Nanobody variants against a Malvaceae bis(5'-adenosyl)-triphosphatase

One arginine on a helix of the target, a bis(5'-adenosyl)-triphosphatase from Malvaceae, met two kinds of chemistry at once. It lay against an aromatic ring of the starting nanobody while forming salt bridges with that binder's aspartates. All structures here were modeled, and the effects on binding are computed estimates that have not been tested in the lab.

Target sequence: MTKLQLLYPLGLGLGGPFCFINFCRRGFQTIPLSGGASPAKMSTEFYSFGPYKIDPKEVFYSTPLSYAMVNLRPVVPGHVLVCPRREVKRFADLTVEETQDLWLTAQKIGGRLECFHKASSLTFTIQDGPKAGQTVPHVHIHILPRKDGDFERNDEIYDEM

Starting nanobody: QLQLVESGGGLVQAGGSLRLSCTASGFTYLMGWFRQGPGKEREFVASIESNGRTTYYADSVKGRFTISRDNAKNTLYLQMNSLKSEDTAVYYCATTSGEGGFIGDPEDYAYWGKGTRVTVSS

Residues are numbered sequentially along each chain, with no antibody numbering scheme, which makes that arginine R112. Each candidate carried one change to the binder and was compared with the current lead, the best design up to that point.

The first candidate carried F102T. The binder's F102 sat among target residues F28, F60, Y61, K108, I109 and R112. The change was expected to weaken the complex, so the starting design stayed ahead. The variant could not be placed reliably on the target. A small, polar threonine probably could not cover the aromatic rings and aliphatic chains that the phenylalanine had reached.

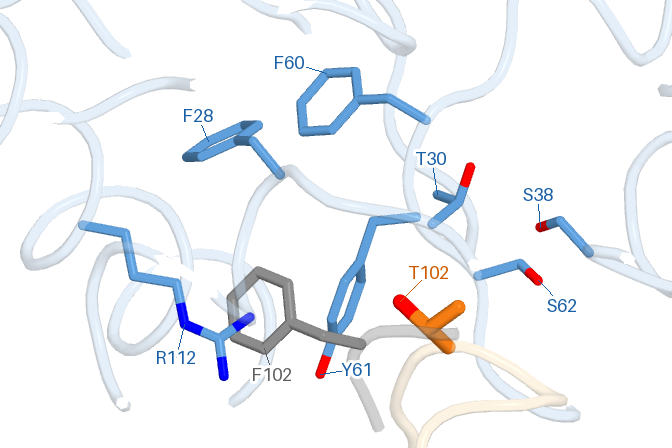
F102T, with the old side chain in gray, the new one in orange and target residues, including F28, F60, Y61 and R112, in blue. Only one of the repeated predictions is pictured each time, with dashes for its possible hydrogen bonds; only those that persist from model to model count as bonds in the text.

S50E replaced a serine that had no consistent contact with the target. It gave a greatly improved predicted affinity, and this candidate became the current lead. The glutamate found no lasting partner either, but the binder shifted. Its Y29 took over from E99 against target P64 and its I103 met S62, while its D59 and K62 left target P32 and S34. The benefit may have been indirect, as the contacts did not clearly explain it.

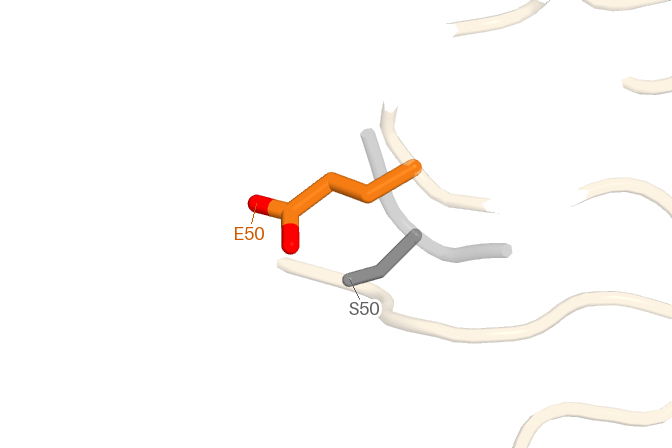
S50E, with no target residue near enough to be drawn.

With E50 in place, D105N removed the charge from an aspartate that lay against target R26 and formed salt bridges with R26 and R112. The predicted effect was weaker binding. The asparagine only grazed R112. In the altered pose, binder D108 gained a bridge to R112, but E107 lost target R26 and F102 lost K108. Since asparagine is close to aspartate in size, the missing charge was the likely cause.

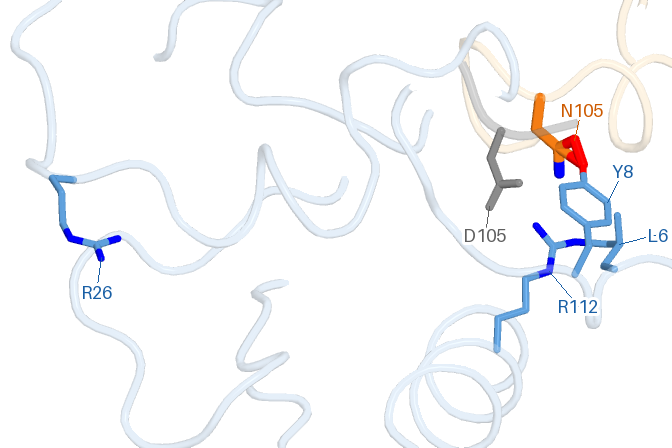
D105N beside target L6, Y8, R26 and R112.

D108N made the same swap at the binder aspartate that paired with target K108. This was expected to weaken the complex. The asparagine held no regular contact, and the binder moved: its D59 reached target P32, its E99 reached P64, and its I103 traded S62 for I31. That packing apparently did not make up for the lost salt bridge.

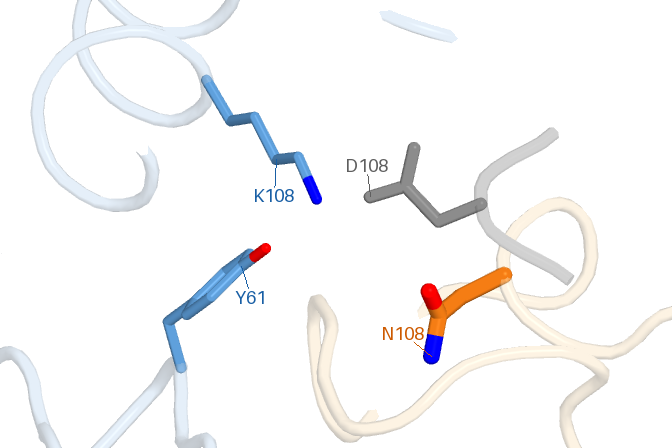
D108N near target Y61 and K108.

D105E lengthened the binder acid that bridged target R26 and R112 by one carbon. In the model, affinity was severely compromised, and no dependable pose emerged. Taken with D105N, this suggested that the position needed both a negative charge and aspartate's shorter reach.

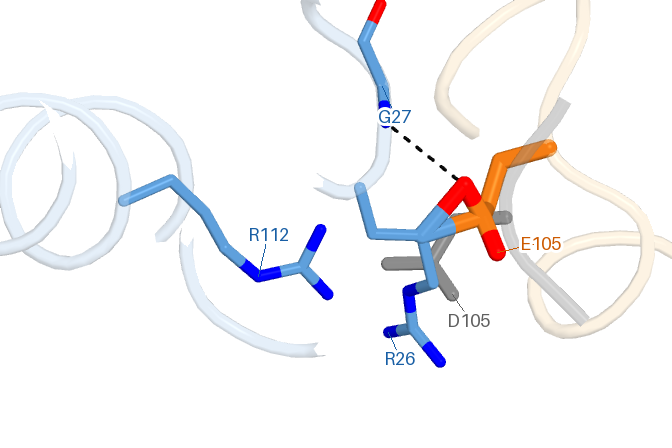
D105E with target R26, G27 and R112.

F102S put serine in place of the ring nestled among target F28, F60, Y61 and the helix bearing K108, I109 and R112. Binding was predicted to get much weaker. As with threonine, the binder's placement was uncertain. Both results pointed to a need for a large hydrophobic side chain here, although they were judged against different leads and did not rank serine against threonine.

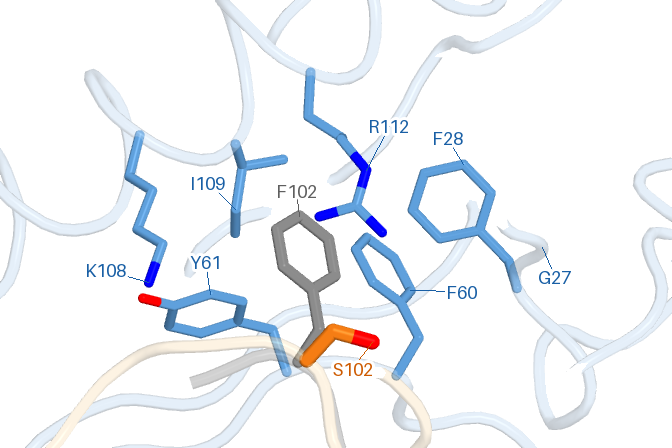
F102S laid onto the current lead's pose, among target residues including F28, F60, Y61 and I109.

Next door, I103W replaced an isoleucine that lay along target V59, F60, Y61 and S62 and shared a backbone hydrogen bond with F60. The complex was expected to be far weaker, and modeling gave no trustworthy arrangement. Isoleucine suits an extended backbone running beside a strand, and the bulky indole may have kept the two backbones apart.

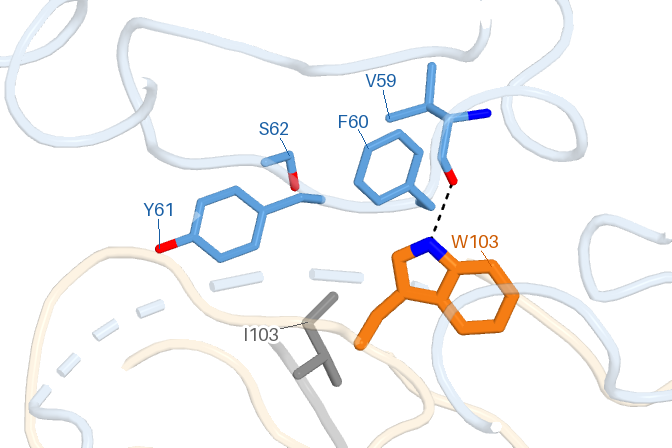
I103W alongside target V59, F60, Y61 and S62.

E49D shortened a glutamate that hydrogen-bonded to target Y47 and S62 and formed a salt bridge with R85. The computed affinity fell. Aspartate kept the bridge but lost the hydrogen bonds, probably for lack of reach. As the pose adjusted, binder E50 also paired with R85, D108 paired with R112 and K62 returned to target S34, while D105 let go of R26.

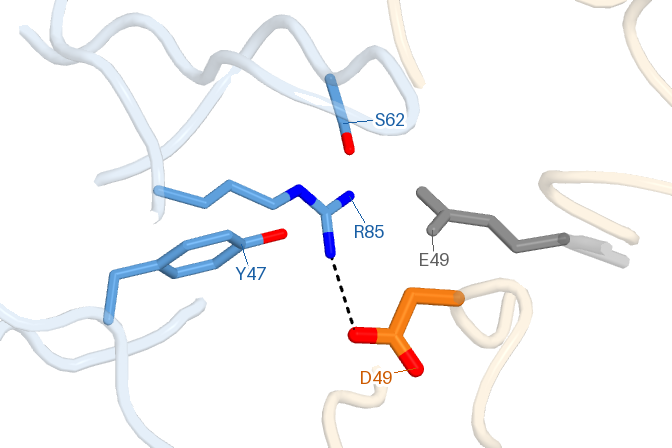
E49D facing target Y47, S62 and R85.

E107W exchanged a glutamate that rested on target R26, and paired with its charge, for tryptophan. The predicted result was much weaker binding. There was no reliable pose from which to read new contacts. Tryptophan can stack on arginine, but here that seemed a poor substitute for a salt bridge, and its bulk may have added to the cost.

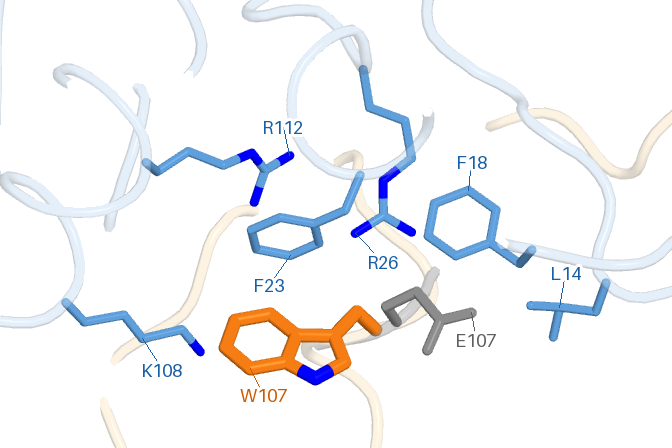
E107W overlaid on the current lead's pose, near target residues including F23, R26 and R112.

E49F brought an aromatic ring to the binder position that linked target Y47, S62 and R85. This was expected to weaken the complex greatly, and the model settled on no clear binding mode. Phenylalanine offers neither a charge nor hydrogen-bonding oxygens, so it probably left those polar partners unsatisfied.

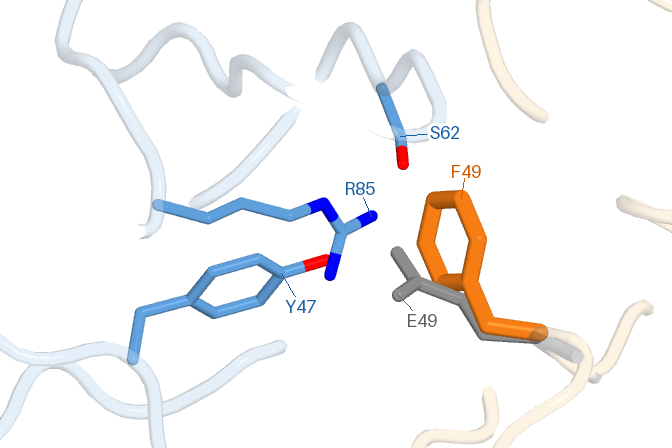
E49F laid onto the current lead's pose, with target Y47, S62 and R85.

E49W replaced the same glutamate, with its bonds to Y47, S62 and R85, by a larger ring. Modeled affinity dropped steeply, again without a credible pose. The indole can donate a hydrogen bond but cannot stand in for a carboxylate. Together, the changes at this position suggested that both the charge and the length of glutamate mattered.

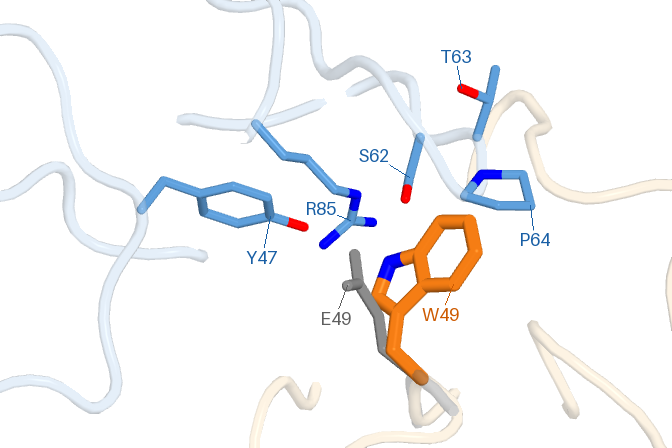
E49W superimposed on the current lead's pose, with target Y47, S62, T63, P64 and R85.

T54E altered a threonine that leaned on target Y47 and P56. Binding was predicted to become far weaker, and the geometry of the complex was left uncertain. A charged group would plausibly be costly against those rings, and the nearby target E45 may have repelled it.

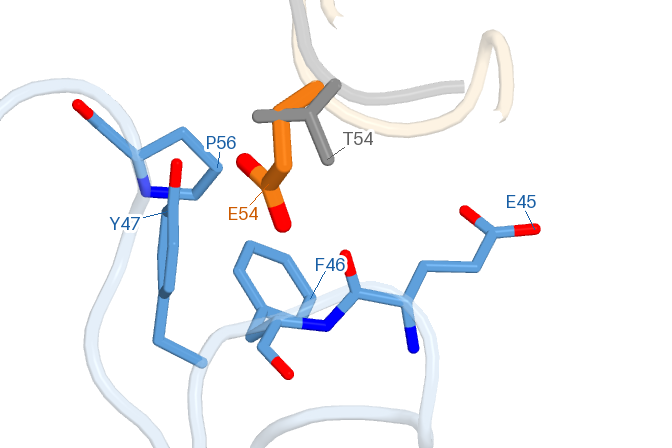
T54E placed on the current lead's pose, beside target E45, F46, Y47 and P56.

G100F added a side chain where a binder glycine just brushed target Y61, S62 and T63. The change was expected to leave the complex much weaker. No convincing pose was found. There may have been no room for a ring, or the loop may have needed glycine's flexibility to align binder G101 and I103 with the target backbone.

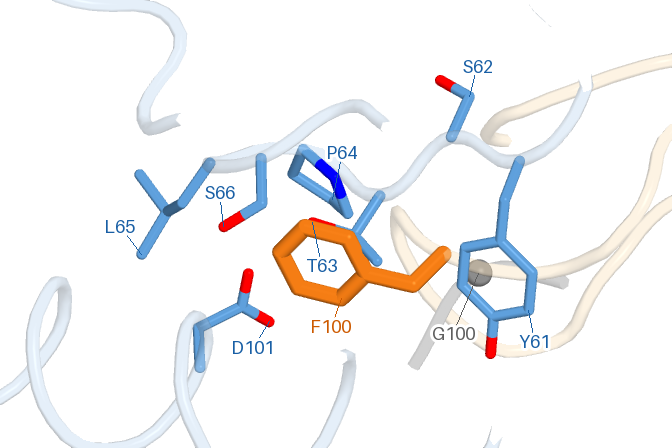
G100F laid onto the current lead's pose, near target residues including Y61, S62, T63 and P64.

G104Y replaced another glycine in that loop, one with no persistent target contact. It gave a much higher predicted affinity, and the candidate, now carrying S50E and G104Y, became the current lead. The tyrosine settled against target T30 and I31, while binder F102 added a contact with G27 and D108 gained a salt bridge to R112. The ring probably filled open space and helped seat the rest of the loop.

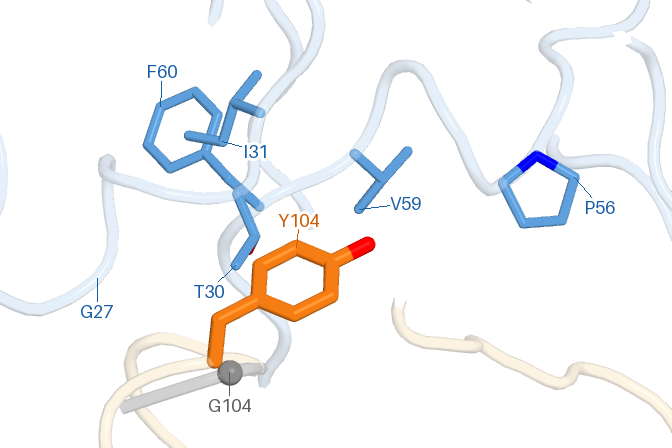
G104Y, with the previous binder laid onto the new pose, near target residues including G27, T30 and I31.

On that background, Y56H changed a binder tyrosine that hydrogen-bonded to target Y47 and touched target P56. The predicted effect was stronger binding, and the change joined the current lead. Histidine kept those contacts, and also packed against Y47 and hydrogen-bonded to the backbone of P56. Nearby, binder E49 came to rest on Y47, T54 bonded to the backbone of target E45, and the backbone of T55 bonded to target T44. The smaller ring may have let this face of the nanobody draw closer.

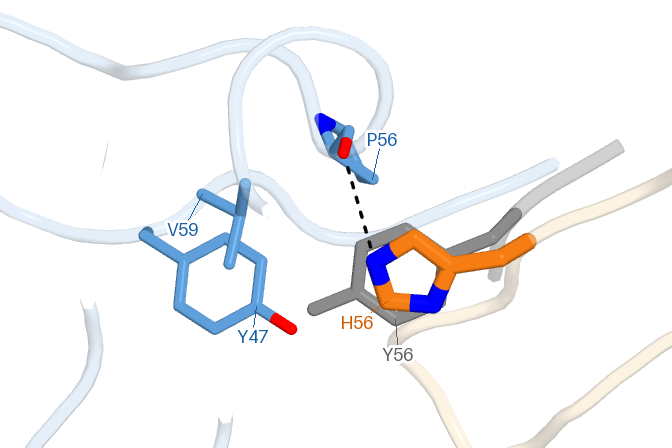
Y56H with target Y47, P56 and V59.

T54F replaced the threonine that now bonded to the backbone of target E45 as well as touching Y47 and P56. It was expected to weaken the complex and was not kept. Phenylalanine lay against E45 and Y47 but gave up the hydrogen bond and P56. The binder shifted, its Y29 gaining hydrogen bonds to target S62 and T63, while target R26 lost its bridge to D105 and its packing with E107. Alongside T54E, this suggested that a compact side chain fitted best.

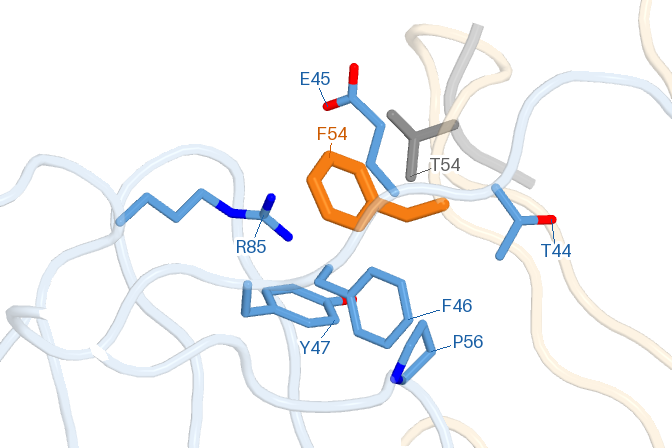
T54F among target residues including T44, E45, Y47 and P56.

The best design overall combined S50E, G104Y and Y56H. It was predicted to bind far better than the start, and its interface was modeled with confidence.

Final nanobody: QLQLVESGGGLVQAGGSLRLSCTASGFTYLMGWFRQGPGKEREFVASIEENGRTTHYADSVKGRFTISRDNAKNTLYLQMNSLKSEDTAVYYCATTSGEGGFIYDPEDYAYWGKGTRVTVSS

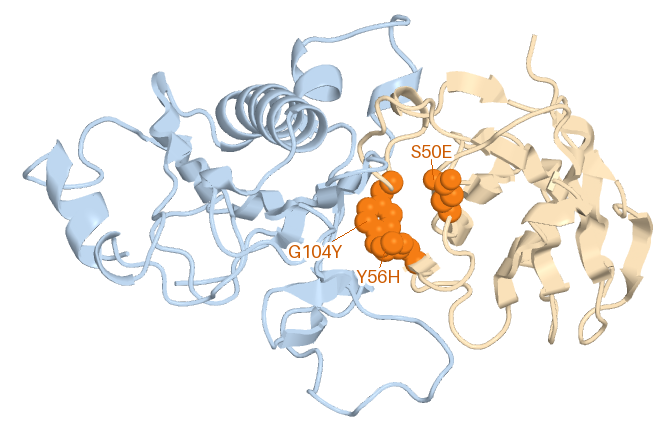
The whole final complex, with the target in pale blue, the binder in pale orange and side chains that differ from the start as orange spheres.

Against this target, the predictions favored a hydrophobic center flanked by well-placed acids. At the center, the binder's aromatic F102 sat between target F28, F60, Y61 and the helix carrying R112, while G101 and the branched I103 paired with the target strand through their backbones. Beside them, binder D105, E107 and D108 met the positive patch of target R26, K108 and R112. Length appeared to matter along with charge, with aspartate preferred at binder position 105 and glutamate at 49, where it reached target Y47, S62 and R85.

Around target Y47 and P56, the models preferred modestly sized hydrogen-bonding side chains, threonine at 54 and histidine at 56, with binder R53 and T55 engaging target E45 and T44. They also favored glutamate at 50 and tyrosine at 104, although neither was among the final model's steady contacts, so their roles were less certain. The changes to avoid, by these predictions, were shrinking F102 to a small polar residue, neutralizing or resizing the salt-bridging acids, putting an acid at 54, and forcing large rings into positions 49, 54, 100, 103 or 107.